Mutating an antibody Fv against a RelE/ParE family toxin

The target is a type II toxin-antitoxin system RelE/ParE family toxin from Hyphomicrobium sp.

Target sequence: MRIEFAAAAERELDEVVSYFEARRPGLGLAFAAEVASAVARIEQYPNARQSLSGGTRRCLLRKFEYGLVYQVRGDVATVYAVMHLRRRPTYWRSRLDTK

Starting Fv, numbered sequentially along each chain: VH: QVQLQQSGAELVKPGASVKLSCKASGYDLTYSSFYWVKQRPGQGLEWIGEIDDLDDETNFNEKFKSKATLTVDKSSSTAYMQLSSLTSEDSAVYYCTRYVGYYYWGQGTLVTVSA VL: DIQMTQSPASLSVSVGETVTITCRASENIENLLAWYQQKQGKSPQLLVYAANKLKDGVPSRFSGSGSGTQYSLKINSLQSEDFGSYYCQHYFYDPLTFGGGTKLEIK

Predicted starting complex, target first:
Amino acid sequence: MRIEFAAAAERELDEVVSYFEARRPGLGLAFAAEVASAVARIEQYPNARQSLSGGTRRCLLRKFEYGLVYQVRGDVATVYAVMHLRRRPTYWRSRLDTK
Amino acid sequence: QVQLQQSGAELVKPGASVKLSCKASGYDLTYSSFYWVKQRPGQGLEWIGEIDDLDDETNFNEKFKSKATLTVDKSSSTAYMQLSSLTSEDSAVYYCTRYVGYYYWGQGTLVTVSA
Amino acid sequence: DIQMTQSPASLSVSVGETVTITCRASENIENLLAWYQQKQGKSPQLLVYAANKLKDGVPSRFSGSGSGTQYSLKINSLQSEDFGSYYCQHYFYDPLTFGGGTKLEIK
Repeated sequence: MRIEFAAAAERELDEVVSYFEARRPGLGLAFAAEVASAVARIEQYPNARQSLSGGTRRCLLRKFEYGLVYQVRGDVATVYAVMHLRRRPTYWRSRLDTK
Repeated sequence: QVQLQQSGAELVKPGASVKLSCKASGYDLTYSSFYWVKQRPGQGLEWIGEIDDLDDETNFNEKFKSKATLTVDKSSSTAYMQLSSLTSEDSAVYYCTRYVGYYYWGQGTLVTVSA
Repeated sequence: DIQMTQSPASLSVSVGETVTITCRASENIENLLAWYQQKQGKSPQLLVYAANKLKDGVPSRFSGSGSGTQYSLKINSLQSEDFGSYYCQHYFYDPLTFGGGTKLEIK
């Protein structure tokens, strides 16, 4: 299973890492480590996570109020959002319509 | 708690433009969207569009796509909506909203378009 | 676009009665539905979110229910302060549309 990030999800990752690092040195690194841990769980068990609409799933981070929204197609899992869980649940859906 | 403070009432002439503001405070969620809603007197609620303050991405109701321009200033947590080529049909109260777990609403800004 | 059909458009009732307002979505909105109350001259006030979750501070005589395409707001034992307009709104995907509204009047 290969893991890819859509451009919008890469921007979200960069912004959230920067946000946490600005609040406290090292916190952005901790967030990035939690994202890497979530990616590893998706890679190992891509279909075990809670299903969402549109053929997507969400993998929650353990230490942060975030989740990775992703879709599996063949042997590739694409992350479409690095989502704060208090955002509107479907704000990322338009990203599925663009490739 | 999130609070949304909107700019004051506007009295403008047909054909002019107006720029409305909405300042968010109370909870710092720096990349949530701002939403805008129109309500004409005695009428229902119409969604205008949204702007994501992470990347300035906008989505519009097709009806308003040529009427409204949305911007955001991340440093002040302030969203703006410019309405162009005003007509009497644009006379309404305009609300801003922001989603943080659920929708928070501003107090509304009355725009009156009068010759 | 998701169309929201709200009924009834108006309702004339007495204090103490129970009322139900309904919204039908043109497609499944997965419980991403809010109910608002609006008093004349005021901004909309959130009553219910996620179809059935009551906002803190809203009286327990209000309740939301439904799933898929069919949703309802119920007001038990109507009080004088409950008269006004009510709107549903989906927030599933853009455009985020509102129901046409229900005007609740004193009989």

Nothing here is measured in a lab: the structures are predicted, and each effect is judged by a model's score for the interface.

Problem. Heavy-chain Y31 rests against target V16, H84 and R87. What does Y31F do?

Solution. It is predicted to strengthen binding, and this variant becomes the working design. F31 keeps a backbone hydrogen bond to R87 and now lies against target E15, V16 and Y19. Losing the hydroxyl probably lets the ring settle on this helix.

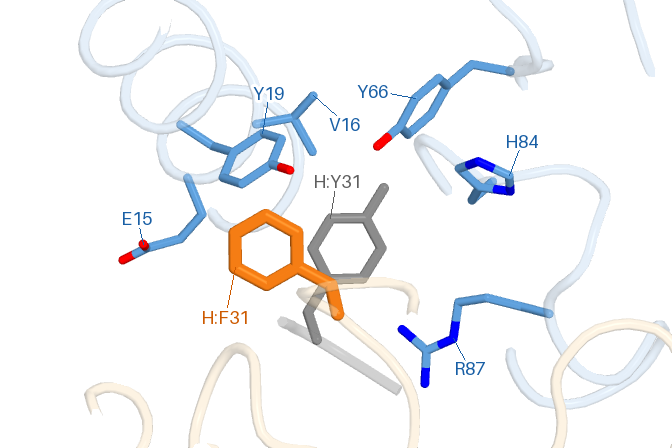
Heavy-chain Y31F, with the old side chain gray, the new one orange, and target residues including V16, Y19 and R87 blue. Here and below, any dashes link polar atoms that lie close in one sampled model; only those that persist from model to model count as bonds in the text.

Problem. Heavy-chain D52 forms a salt bridge with target R87. How does D52R fare?

Solution. It comes out far behind in the prediction. The model cannot place the antibody reliably, plausibly because an attraction to R87 has become a repulsion.

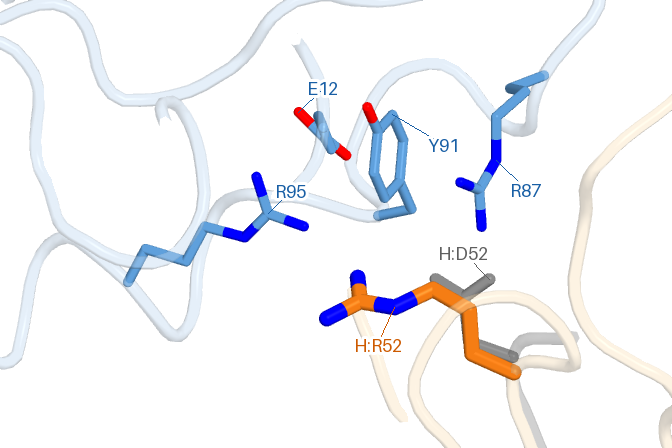
Heavy-chain D52R, laid onto the earlier design's pose, near target E12 and R87.

Problem. Heavy-chain D52 pairs with target R87, while light-chain L96 grazes target R88. What follows from heavy-chain D52N + light-chain L96S?

Solution. The variant is inferior by the score. N52 only brushes R87, and S96 has no lasting contact. Either the missing charge or the smaller light-chain side chain could be responsible.

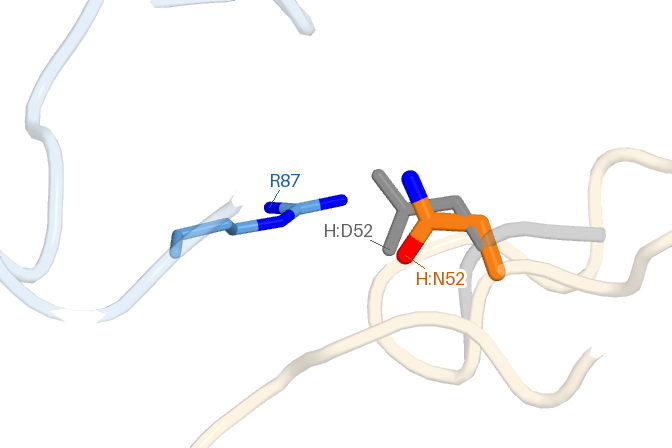
Heavy-chain D52N beside target R87.

Problem. Heavy-chain Y99 lies along target R86, R87, R88 and P89. What is the effect of Y99L?

Solution. It is predicted to be strongly deleterious. No dependable complex emerges, which suggests that leucine cannot replace a broad aromatic ring against this loop.

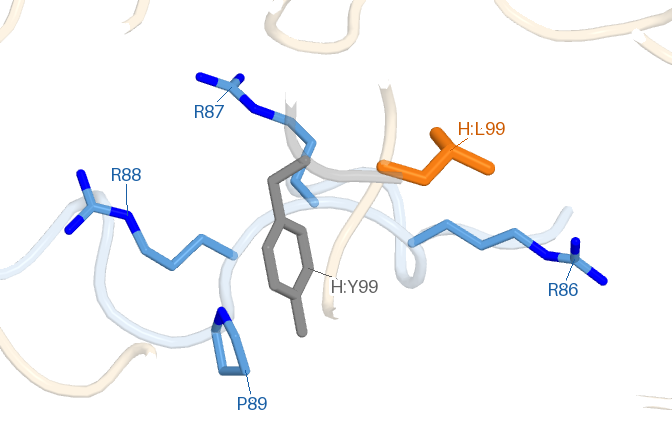
Heavy-chain Y99L with target R86 through P89.

Problem. Heavy-chain E57 has no stable target contact, and light-chain Y93 leans on and hydrogen-bonds to target R93. How does heavy-chain E57K + light-chain Y93D compare?

Solution. It comes out ahead in the prediction, and both mutations join the working design. D93 forms a salt bridge with R93, light-chain Y91 gains packing against target P89, and K57 still has no steady partner. Neither mutation can be credited alone, and the new bridge need not be the cause.

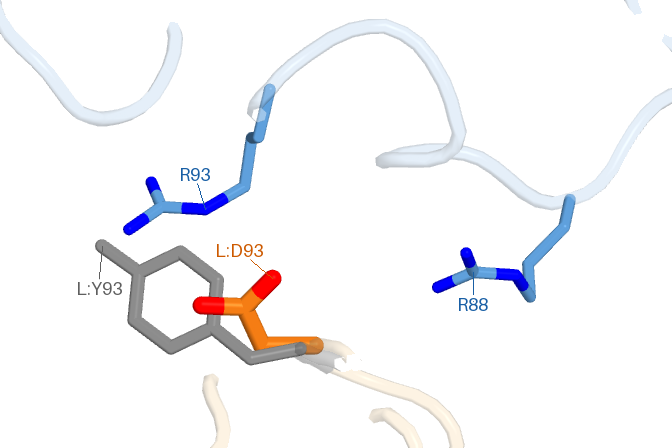
Light-chain Y93D with target R88 and R93.

Problem. Heavy-chain V100 sits against target R86. What does V100I change?

Solution. It is predicted to be neutral, so valine stays. I100 meets the same arginine, and the extra carbon seems to add little, although heavy-chain K74 gains a salt bridge with target E15.

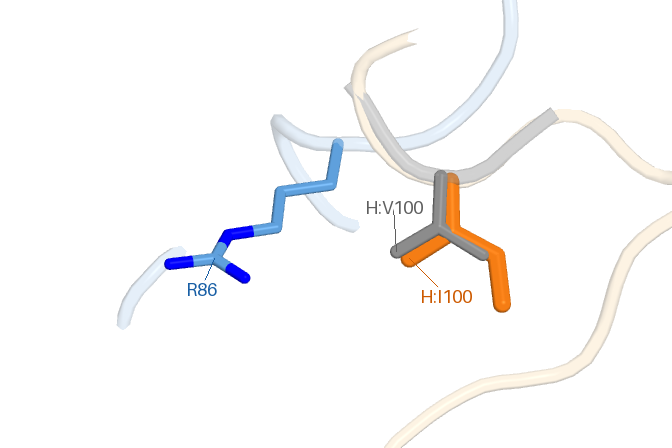
Heavy-chain V100I beside target R86.

Problem. Light-chain L32 touches target P89. What happens with L32A?

Solution. The mutation is predicted to weaken binding. Both A32 and light-chain Y91 lose touch with P89. Alanine is probably too short to cover the proline, and new polar contacts on the heavy chain do not compensate.

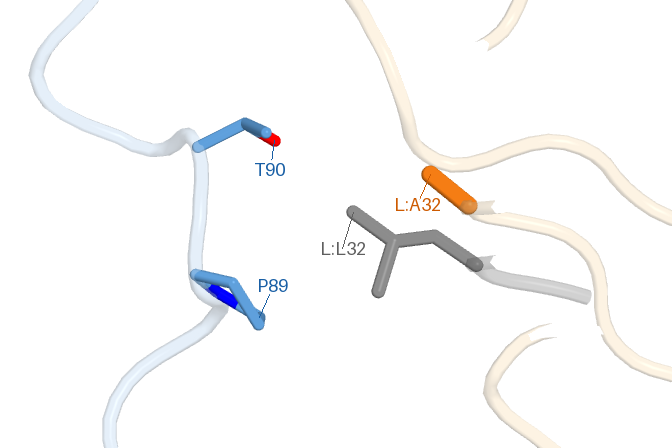
Light-chain L32A with target P89 and T90.

Problem. Heavy-chain D52 still pairs with target R87. What does D52R do now that the working design carries heavy-chain K57 and light-chain D93?

Solution. The variant is again far less likely to bind, by the model. It finds no reliable placement, consistent with two arginines repelling each other.

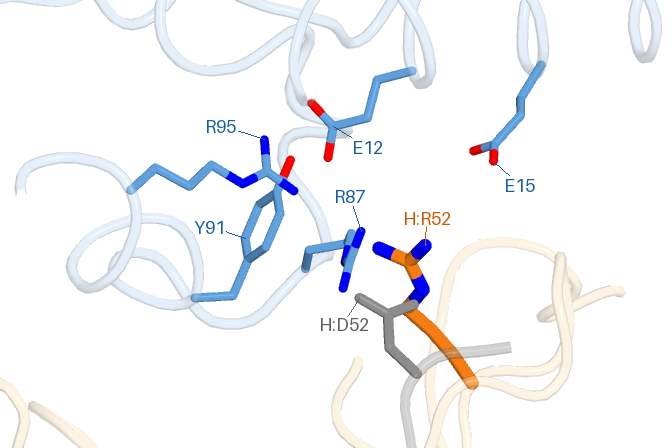
Heavy-chain D52R near target E12, E15 and R87.

Problem. Light-chain Y91 lies against target R88 and P89, with a backbone hydrogen bond to R88. How does Y91Q fare?

Solution. It falls behind in the prediction. Q91 makes only a backbone hydrogen bond to target T90. Other contacts rearrange: at R88, for example, heavy-chain Y35 loses a hydrogen bond while heavy-chain E50 gains a salt bridge. The ring probably supports the target loop better than a flexible glutamine can.

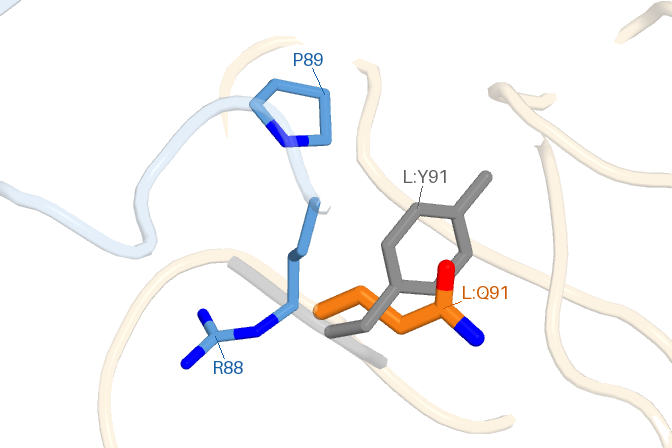
Light-chain Y91Q with target R88 and P89.

Problem. Given the salt bridge from heavy-chain D52 to target R87, what does D52N do alone?

Solution. It is predicted to weaken binding greatly. N52 hardly reaches R87, and heavy-chain L54 slips off target E12. Asparagine is about the size of aspartate, so the negative charge appears to be what matters.

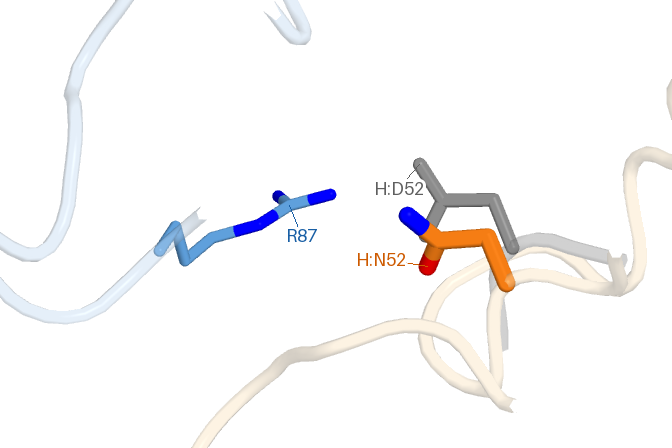
Heavy-chain D52N with target R87.

Problem. Heavy-chain Y103 makes only glancing contact with target R88. What comes of Y103N?

Solution. The variant is far inferior by the score, and its position on the target is uncertain. So slight a contact does not explain this. The ring may instead brace the CDR-H3 loop.

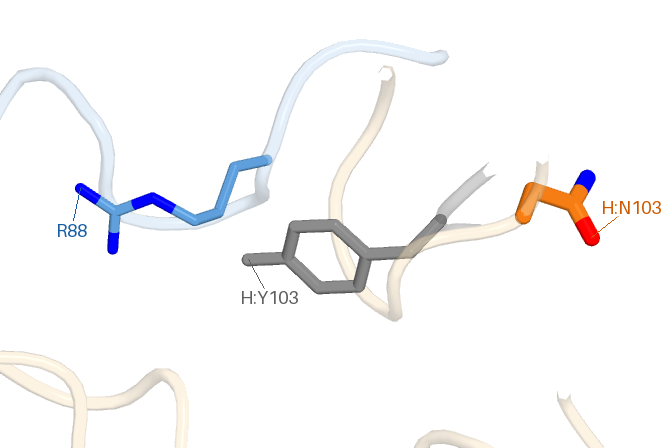
Heavy-chain Y103N, laid onto the earlier design's pose, near target R88.

Problem. Light-chain D93 has a salt bridge with target R93. What is the effect of D93K?

Solution. The prediction is about level, and aspartate stays. K93 loses the bridge and just skims target R88, while light-chain E30 gains a hydrogen bond to target S53 and heavy-chain T30 meets target Y19. The bridge seems dispensable, or else these contacts offset its loss.

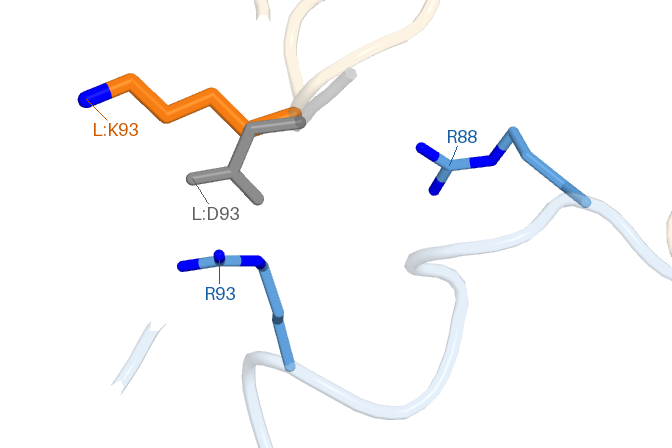
Light-chain D93K with target R88 and R93.

Problem. Heavy-chain L54 rests on target E12 and E15. How does L54Q compare?

Solution. It is predicted to be deleterious. Q54 hydrogen-bonds to target E15 and R87 but leaves E12, and heavy-chain K57 comes close to the like-charged target R11. Nonpolar packing along the glutamate side chains may be worth more than hydrogen bonds that compete with water.

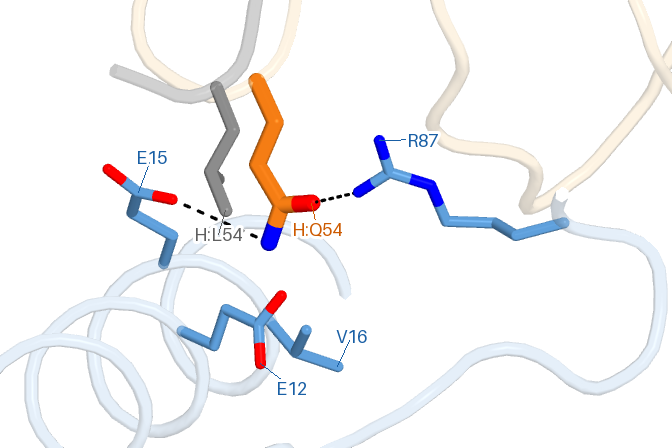
Heavy-chain L54Q with target E12, E15, V16 and R87.

Problem. Heavy-chain T30 contacts target H84. What does T30I do?

Solution. The variant is superior by the score and becomes the working design. I30 touches both H84 and target R86, so its larger nonpolar surface probably helps. Elsewhere, a salt bridge forms between heavy-chain K74 and target E15, and the one between light-chain D93 and target R93 disappears.

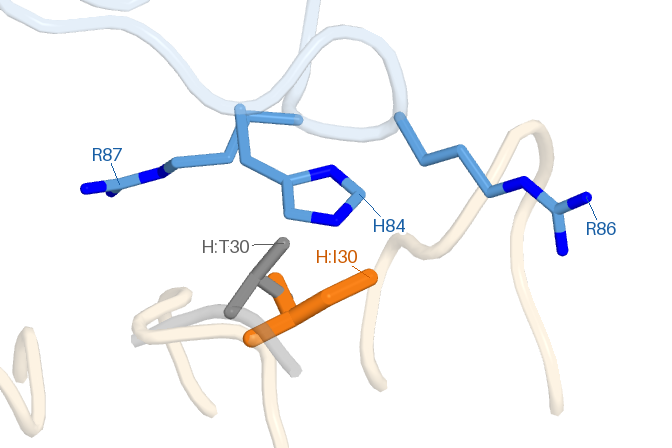
Heavy-chain T30I with target H84, R86 and R87.

Problem. Heavy-chain V100 still lies against target R86. What happens with V100H?

Solution. Binding is predicted to weaken. H100 also lies against R86, so the contacts offer no explanation. An aliphatic side chain may simply fit here better than a polar ring.

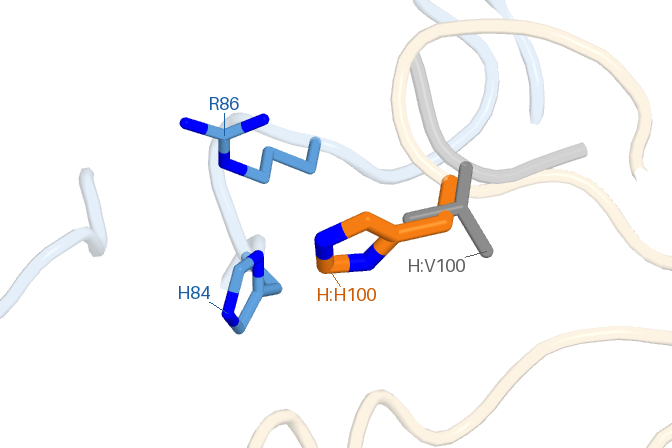
Heavy-chain V100H with target H84 and R86.

Problem. Light-chain D94 forms a salt bridge with target R88. What follows from D94P?

Solution. The variant is more likely to bind, by the model, and becomes the working design. P94 scarcely touches R88, but light-chain D93 now packs against target R93 and regains its salt bridge. Proline restricts the backbone and may hold CDR-L3 in a favorable shape.

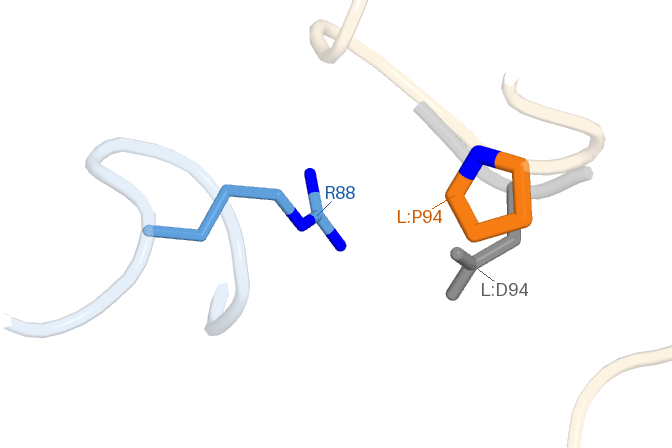
Light-chain D94P beside target R88.

Problem. Heavy-chain S32 lightly brushes target R87. How does S32R fare?

Solution. It comes out behind in the prediction. R32 finds no steady partner, although heavy-chain D28 gains a salt bridge with target R23. A bulky cation is probably ill suited beside an arginine-rich loop.

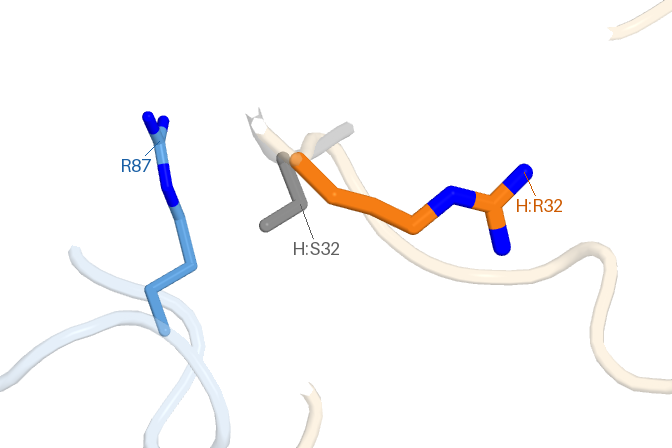
Heavy-chain S32R beside target R87.

Problem. Light-chain L32 now covers target P89 and T90. What does L32V change?

Solution. It is predicted to be neutral, and leucine stays. V32 gives up T90 but, unlike alanine, keeps P89, which suggests that the proline is the more important contact.

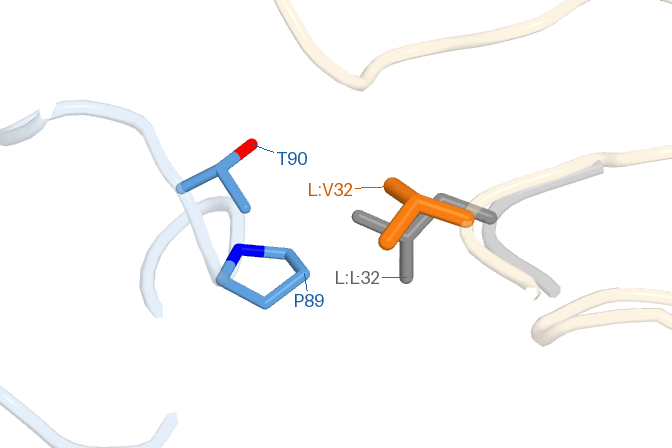
Light-chain L32V with target P89 and T90.

The best design overall carries heavy-chain T30I + Y31F + E57K and light-chain Y93D + D94P. It comes out far ahead of the start in the prediction, with a confidently modelled interface.

Final sequence: VH: QVQLQQSGAELVKPGASVKLSCKASGYDLIFSSFYWVKQRPGQGLEWIGEIDDLDDKTNFNEKFKSKATLTVDKSSSTAYMQLSSLTSEDSAVYYCTRYVGYYYWGQGTLVTVSA VL: DIQMTQSPASLSVSVGETVTITCRASENIENLLAWYQQKQGKSPQLLVYAANKLKDGVPSRFSGSGSGTQYSLKINSLQSEDFGSYYCQHYFDPPLTFGGGTKLEIK

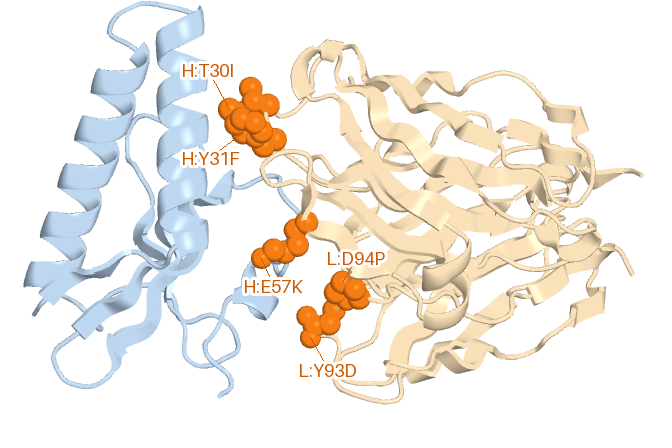
The final complex, with the target pale blue, the binder pale orange, and side chains that differ from the start as orange spheres.

The predictions favor a binder that grips the target loop from R86 to T90. They call for a negative charge at heavy-chain 52, facing target R87, and aromatic rings at heavy-chain 99 and light-chain 91. Heavy-chain Y103 is also worth keeping despite its slight contact. Heavy-chain E50 and D55 pair with target R88 and R11, and heavy-chain G101 and light-chain F92 make backbone hydrogen bonds to the loop, though these positions are untested.

Around this core, the model prefers nonpolar side chains: isoleucine at heavy-chain 30, phenylalanine at heavy-chain 31 and leucine at heavy-chain 54, the latter two against the target helix. Valine or isoleucine suits heavy-chain 100, leucine or valine suits light-chain 32, and proline suits light-chain 94.

The predictions argue against neutralizing or reversing heavy-chain D52, placing arginine at heavy-chain 32, and trading packing residues for tiny or polar ones. They also value salt bridges unequally: the one to target R87 appears essential, whereas those from light-chain 93 and 94 can be given up.